Researcher: The target is a RinA family phage transcriptional activator from Bacillota: MNYYKATEKFLYNYKFLKISIENMETELKELEPVGATAINYENEKTGITYKINKTVENEALHIISQKEILKNRIEKTKRLVNRIEKALETLNDSERKIIEKRYFETKQWFEIAYEAKYSEFWCREIKNRAINKLAVALFGVEAIEVEPVAK

The starting binder is a nanobody, numbered sequentially along its chain: QVKLEESGGGSVQAGGSLRLSCAASGHISSDAMMGWFRQVPGKEREGVARIDWGGPGPWYADSVRDRFTISQDNAKNTVYLQMNSLKLEDTAIYYCTLLVYSPEDPNIFKEVWGQGTQVTVSS

Here is the predicted structure of the unmutated complex.
């Protein structure tokens, strides 16, 4: 596995994962059972009304199941986002600034150099060091034994 | 505090060769990075070559690829730039540069620059 490239992929997707959580949370709030409306027991008929009540009950159970699936998906996505955020805590301030500008803000190297107050030359190398640290934080010991560009 | 001492510059005819040396003195962490920059008169500065101290391997600017070779001697804390097939456009002041952790704040890198050495290529 190329852990350097896998780390870059996680960083590039970080913002999309956060947007995905927002979209799924909105979808979760929009799931309402049709059966939330009160049923008038005075108008209940034995045959047709029983069938209608069973249909409403089945729809409510289906929506509860949909809510649970969506909640689990939200939780899994949040755990991945947290894993990335925890990995970022391993970086010093210079490294974190450059990673954020490059992968989250998608800035070009001349902009990053101006804002971070390093030459473009050194910004690229600070980024390489940061990716190597993040790879270990994200993937563990297997990332240590890969020489990420060292020879 | 770290100091850089460049040597090996001078004048040479086109097609010739020069070898630059940059010796670092002082306390240098094993993860320090060293490289070469140049300033061509009337043009923006450009990175030429760099090597991570114990790291991935050399990077070269496209304008010097296959003509210049960076190498290191870890025992002497010295980095070399072998410049072959020199062209008139290689005339510049060449600076050795180092990236090291700030002694006051390990969360901040410090760029260290040498005084520069003149390389002049004539026809």
């Amino acid at each position: 596995m190329n852990y350097y490239k896998a780390t870059e992929k996680f960083l590039y997707n970080y913002k999309f994962l956060k947007i995905s959580i927002e979209n799924m949370e909105t979808e979760l709030k929009e799931l309402e059972p049709v059966g939330a409306t009160a049923i008038n027991y005075e108008n209940e008929k034995t045959g047709i009304t029983y069938k209608i009540n069973k249909t409403v009950e089945n729809e409510a159970l289906h929506i509860i199941s949909q809510k649970e699936i969506l909640k689990n998906r939200i939780e899994k996505t949040k755990r991945l986002v947290n894993r990335i955020e925890k990995a970022l805590e391993t970086l010093n301030d210079s490294e974190r600034k450059i990673i954020e500008k490059r992968y989250f803000e998608t800035k070009q190297w001349f902009e990053i150099a101006y804002e971070a107050k390093y030459s473009e030359f050194w910004c690229r190398e600070i980024k390489n060091r940061a990716i190597n640290k993040l790879a270990v934080a994200l993937f563990g010991v297997e990332a240590i034994e890969v020489e990420p560009v060292a020879k | 505090q770290v100091k850089l001492e460049e040597s090996g510059g001078g004048s040479v005819q086109a097609g010739g060769s020069l070898r630059l040396s940059c010796a670092a003195s002082g306390h240098i962490s094993s993860d320090a990075m060293m490289g070469w920059f140049r300033q061509v008169p009337g043009k923006e500065r450009e990175g030429v070559a760099r090597i991570d101290w114990g790291g991935p391997g050399p990077w070269y600017a496209d304008s010097v690829r296959d003509r210049f070779t960076i190498s290191q001697d870890n025992a002497k804390n010295t980095v070399y730039l072998q410049m072959n097939s020199l062209k008139l456009e290689d005339t510049a002041i060449y600076y050795c540069t180092l990236l090291v952790y700030s002694p006051e704040d390990p969360n901040i890198f410090k760029e260290v620059w040498g005084q520069g050495t003149q390389v002049t290529v004539s026809s």

Modeller: All structures and binding outcomes here are computed, not measured.

Researcher: The first design has lysine in place of the binder's Gly55, a CDR2 residue with no steady target contact. Is it predicted to hold on more firmly?

Modeller: Yes, and it becomes the working design. Lys55 makes no steady contact either, although the binder's Trp59 now rests against the target's Ala150. Any benefit seems indirect.

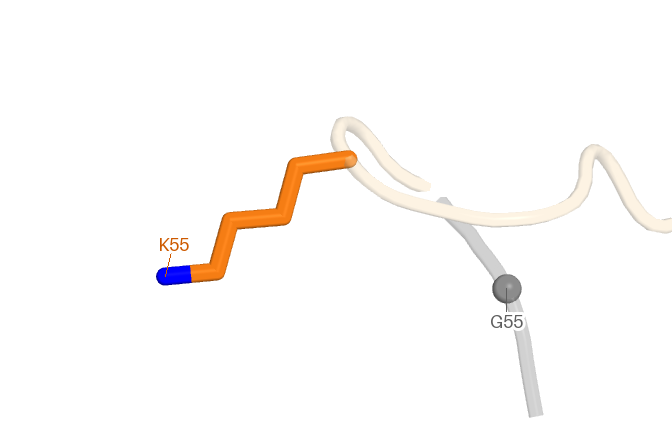
Lysine in place of Gly55, with no target residue near enough to draw; close-ups show old side chains gray, new ones orange and target residues blue. Dashes in these pictures mark polar contacts in a single prediction; some don't hold up in repeat predictions, and the text doesn't count them.

Researcher: In CDR3, Phe109 lies against the target's Asn92, Ser94, Glu95, Tyr118 and Ile126, with backbone hydrogen bonds to Ser94 and Tyr118. Is predicted binding better with leucine in its place?

Modeller: No, it's far worse, with no reliable bound arrangement. Leucine is hydrophobic too, but probably cannot fill the site as a broad, flat ring does.

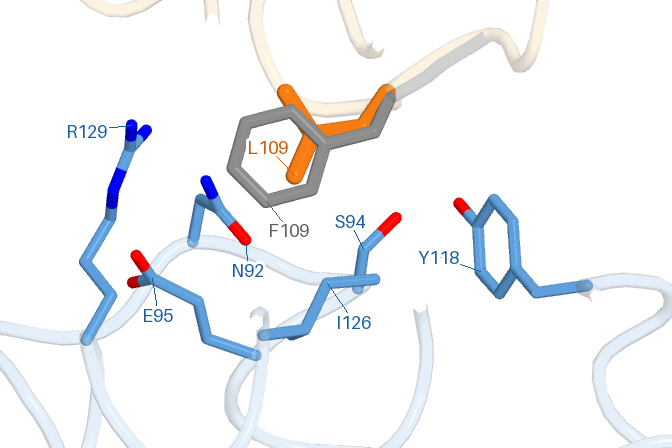
Leucine in place of Phe109, near the target's Asn92, Ser94, Glu95, Tyr118 and Ile126.

Researcher: Gly35 in CDR1 just grazes the target's Phe121 and Trp122. Does aspartate in its place reduce the expected affinity?

Modeller: Yes, sharply, and no convincing complex forms. There is probably little room beside those rings, and burying a charge there would be costly.

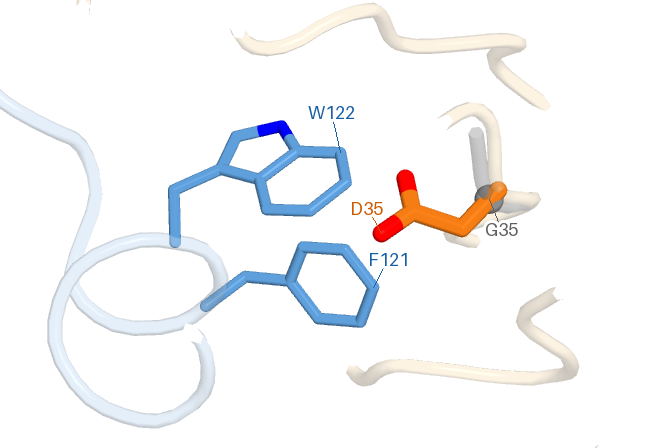
Aspartate in place of Gly35, beside the target's Phe121 and Trp122.

Researcher: Take valine in place of Lys55, which has no steady partner, and aspartate in place of Asn107. That CDR3 residue touches the target's Asp93 and forms backbone hydrogen bonds with Asp93 and Ser94. How does the modelled interaction change?

Modeller: It is greatly diminished, and the binder's placement becomes uncertain. Asp107 may be repelled by Asp93, but the two changes cannot be judged separately.

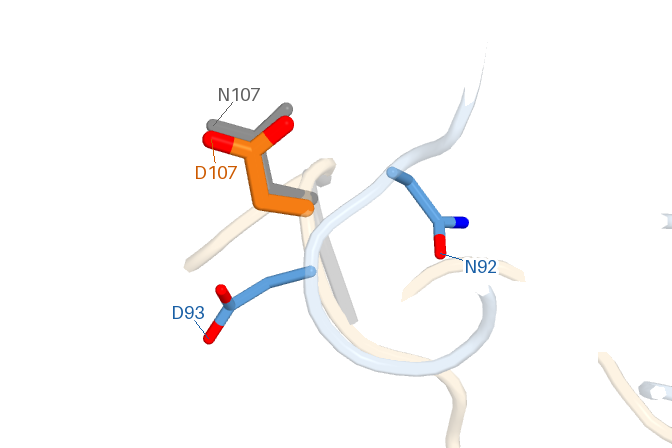
Aspartate in place of Asn107, near the target's Asn92 and Asp93.

Researcher: Back to Phe109, nestled between the target's Asn92, Ser94, Glu95, Tyr118 and Ile126. Would tyrosine in its place be a step backward?

Modeller: No, a predicted step forward, and it joins Lys55 in the working design. Tyr109 keeps those contacts and adds hydrogen bonds to the target's Asn92, Glu95 and Arg129. The ring likely preserves the fit while its hydroxyl satisfies polar neighbours. The binder's Asp52 also no longer sits close to the target's similarly charged Glu125.

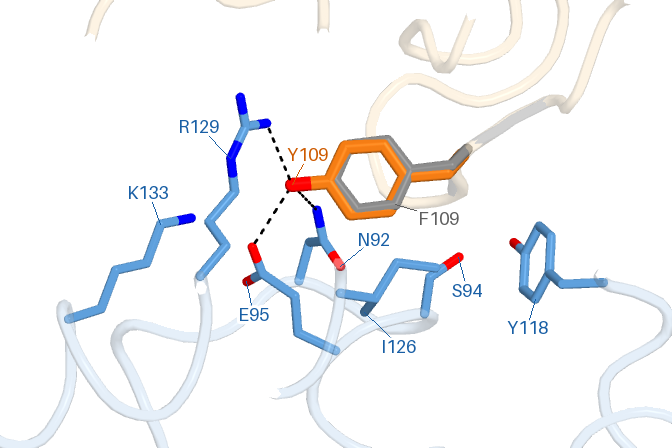
Tyrosine in place of Phe109, with target residues including Asn92, Glu95 and Arg129.

Researcher: With asparagine in place of Tyr109, which now supplies both that packing and those hydrogen bonds, would the modelled grip be firmer?

Modeller: No, much looser, with no dependable docking. Asparagine can hydrogen-bond, but presumably lacks the reach and surface to replace the ring.

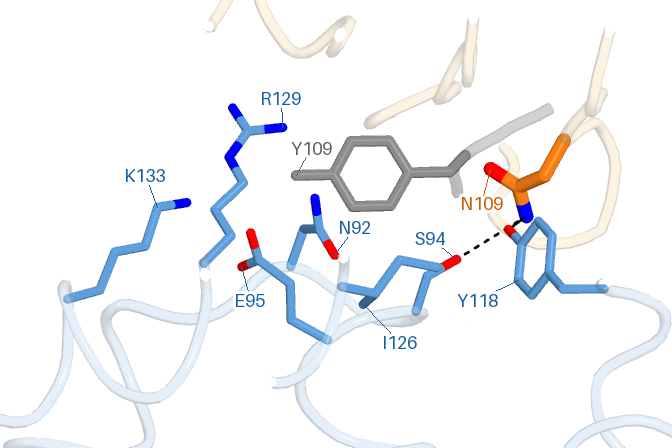
Asparagine in place of Tyr109, with target residues including Asn92, Glu95, Tyr118 and Arg129.

Researcher: Now take histidine in place of the same well-connected Tyr109, plus alanine in place of CDR3's Tyr101, which brushes the target's Asn92 and Lys133. Is predicted binding better?

Modeller: It's far worse. Ala101 has no steady contact, and His109 keeps only its packing against Asn92 and backbone bond to Tyr118. The binder's Asn107 also loses its backbone bond to the target's Asp93. The smaller ring is a plausible cause, though neither change is isolated.

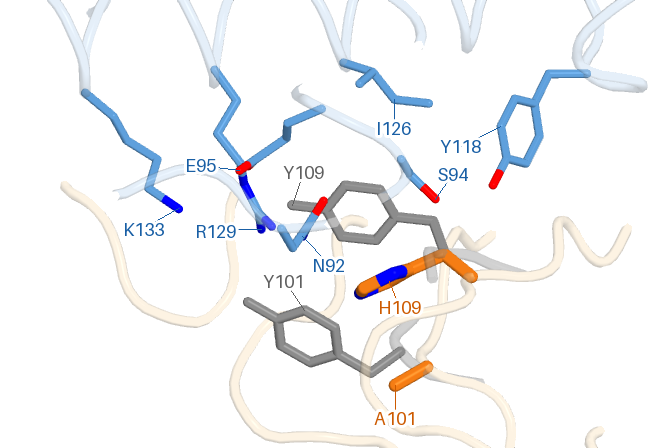
Histidine in place of Tyr109 and alanine in place of Tyr101, with target residues including Asn92, Tyr118 and Lys133.

Researcher: Gly57 in CDR2 only skims the target's Pro148. Does serine in its place reduce the computed affinity?

Modeller: No, it leaves it about as is, so glycine stays. Serine skims Pro148 too, apparently adding nothing useful.

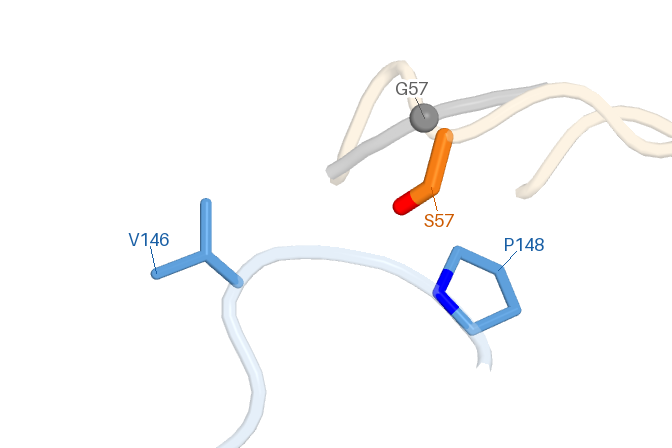
Serine in place of Gly57, near the target's Val146 and Pro148.

Researcher: Met33 in CDR1 lies against the target's Trp122, Glu125 and Arg129. How does lysine in its place alter the predicted interaction?

Modeller: It is severely weakened, leaving no credible complex. Lysine might pair with Glu125, but it also brings positive charge near Arg129, where an uncharged chain seems to pack better.

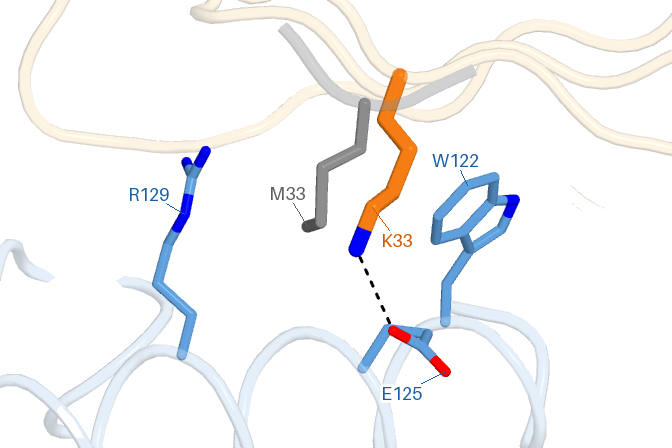
Lysine in place of Met33, beside the target's Trp122, Glu125 and Arg129.

Researcher: In CDR3, Leu99 contacts the target's Tyr118, Trp122 and Ile126, while Glu111 lies on Tyr118 and Trp122 and hydrogen-bonds to Ser119's backbone. Would glutamine in place of Leu99 and threonine in place of Glu111 be a step backward?

Modeller: Yes, predicted binding worsens greatly, and the binder has no clear placement. Glutamine puts a polar group on a hydrophobic patch, and threonine may be too short to reach Ser119. Either or both could be responsible.

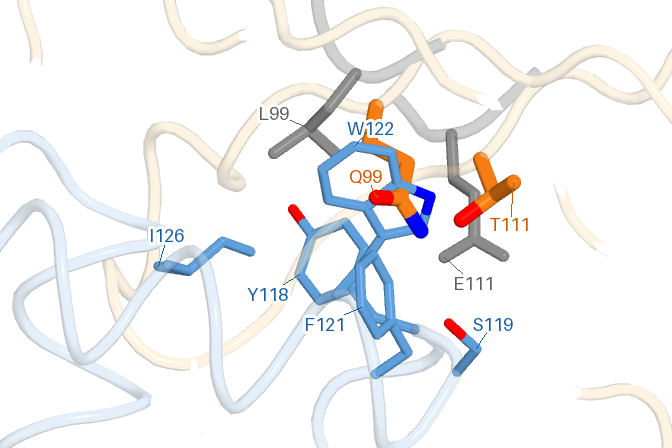
Glutamine in place of Leu99 and threonine in place of Glu111, with target residues including Tyr118, Ser119, Trp122 and Ile126.

Researcher: With alanine in place of Met33, the residue spanning the target's Trp122, Glu125 and Arg129, would the binder be expected to hold more firmly?

Modeller: No, far less firmly, again without a trustworthy complex. Together with the lysine result, this suggests the position needs both length and nonpolar character.

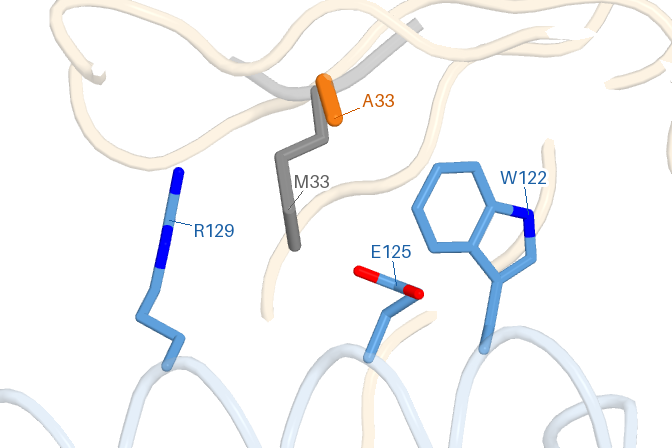
Alanine in place of Met33, beside the target's Trp122, Glu125 and Arg129.

Researcher: Is modelled binding better with proline in place of Gly57, which lightly touches the target's Pro148?

Modeller: Not better; essentially unchanged, and it isn't kept. Pro57 has no steady contact, so that light touch probably matters little.

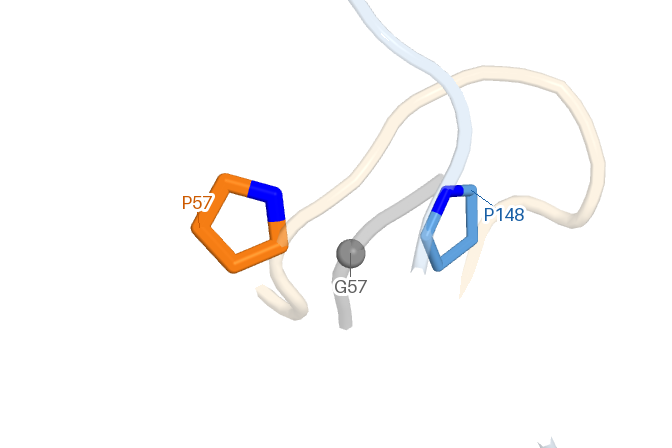
Proline in place of Gly57, near the target's Pro148.

Researcher: Leu98 in CDR3 hardly meets the target's Trp122. Does phenylalanine in its place lower the predicted affinity?

Modeller: No, it's about the same, so leucine remains. Phe98 hardly meets Trp122 either, suggesting the extra bulk misses the interface. The binder's Pro56 and Glu111 gain packing against the target's Glu147 and Ser119, respectively, without evident benefit.

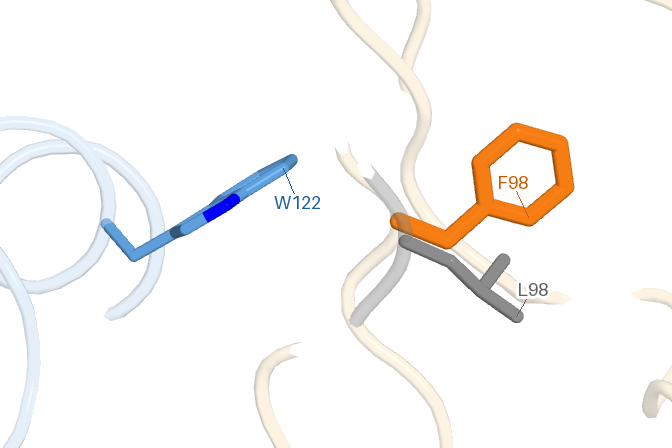
Phenylalanine in place of Leu98, near the target's Trp122.

Researcher: Consider aspartate in place of Tyr101, which brushes the target's Asn92 and Lys133, with valine in place of CDR3's Ile108, which grazes Asp93, Ser94 and Tyr118. What happens to the computed interaction?

Modeller: It is enhanced, and both changes enter the working design. Asp101 has no steady contact, and Val108 grazes the same residues as before. The contacts don't explain the gain, and neither change can be credited alone.

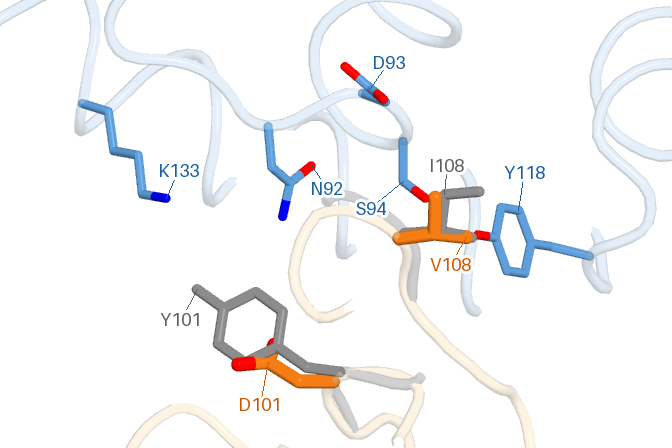
Aspartate in place of Tyr101 and valine in place of Ile108, with the target's Asn92, Asp93, Ser94, Tyr118 and Lys133.

Researcher: Asp52 in CDR2 only just reaches the target's Arg129, and Glu111 still rests on Tyr118 and Trp122 while bonding to Ser119. Would lysine in place of Asp52 and proline in place of Glu111 set the binder back?

Modeller: Yes, a large predicted setback, with no reliable complex. Lysine may repel Arg129, while proline cannot make glutamate's side-chain hydrogen bond and may distort the loop. Their effects can't be separated.

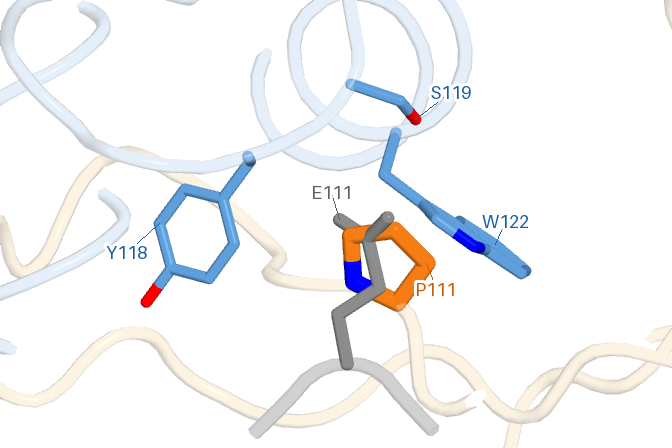
Proline in place of Glu111, near the target's Tyr118, Ser119 and Trp122.

Researcher: In this working design, Met33 still lies against the target's Trp122, Glu125 and Arg129. Would lysine in its place now give a firmer predicted hold?

Modeller: No, a far weaker one, with the docking uncertain as before. A charge still seems ill-suited to this spot.

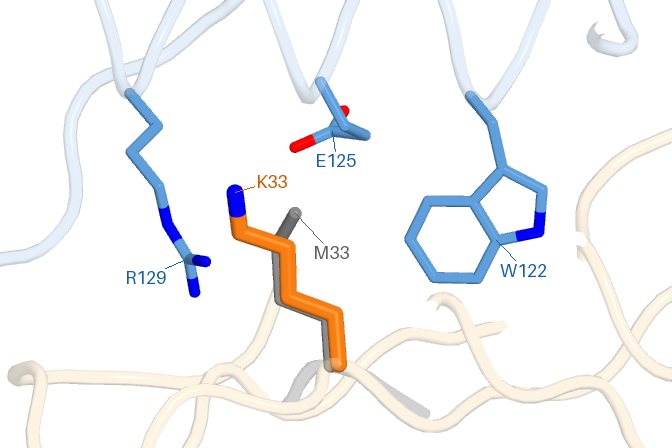
Lysine in place of Met33, with the target's Trp122, Glu125 and Arg129.

Researcher: Which design comes out best overall?

Modeller: The one carrying Lys55, Asp101, Val108 and Tyr109. It is predicted to bind far better than the start, although confidence in its interface is only moderate.

Its sequence is: QVKLEESGGGSVQAGGSLRLSCAASGHISSDAMMGWFRQVPGKEREGVARIDWGKPGPWYADSVRDRFTISQDNAKNTVYLQMNSLKLEDTAIYYCTLLVDSPEDPNVYKEVWGQGTQVTVSS

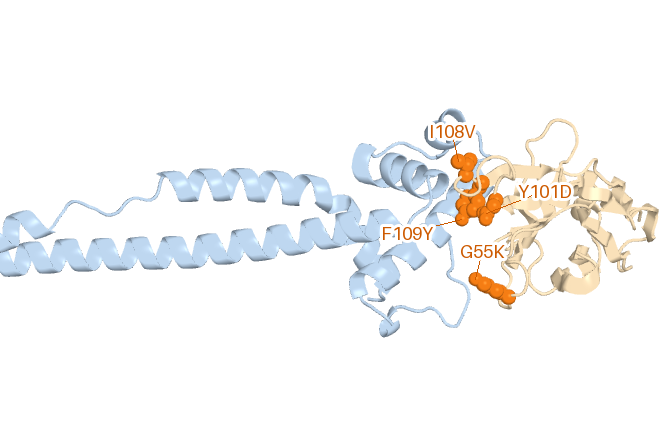
The final complex, with the target pale blue, the binder pale orange and side chains that differ from the start as orange spheres.

Researcher: What does this target want from a binder?

Modeller: The predictions favor covering its helical Phe121, Trp122 and Ile126 and the neighbouring loop's Tyr118 with nonpolar groups, while satisfying the polar residues around them. On the binder, that means a large aromatic ring at 109, preferably tyrosine for its hydrogen bonds, a long nonpolar chain like methionine at 33, and glycine at 35.

Leu99, Asn107 and Glu111 also look worth keeping for their packing or hydrogen bonds, although each is changed only in pairs. Other modelled contacts go untested: the binder's Phe37 and Trp59 cover Phe121, its Thr97 hydrogen-bonds to Trp122, and its Arg50 forms a salt bridge with Glu125.

Binder positions 57 and 98 tolerate the changes tried, and the gains involving 55, 101 and 108 have no clear explanation in the contacts. The predictions argue against shrinking the side chains at 33 or 109, putting lysine at 33 or aspartate at 35, and, less certainly, placing negative charge at 107 beside the target's Asp93.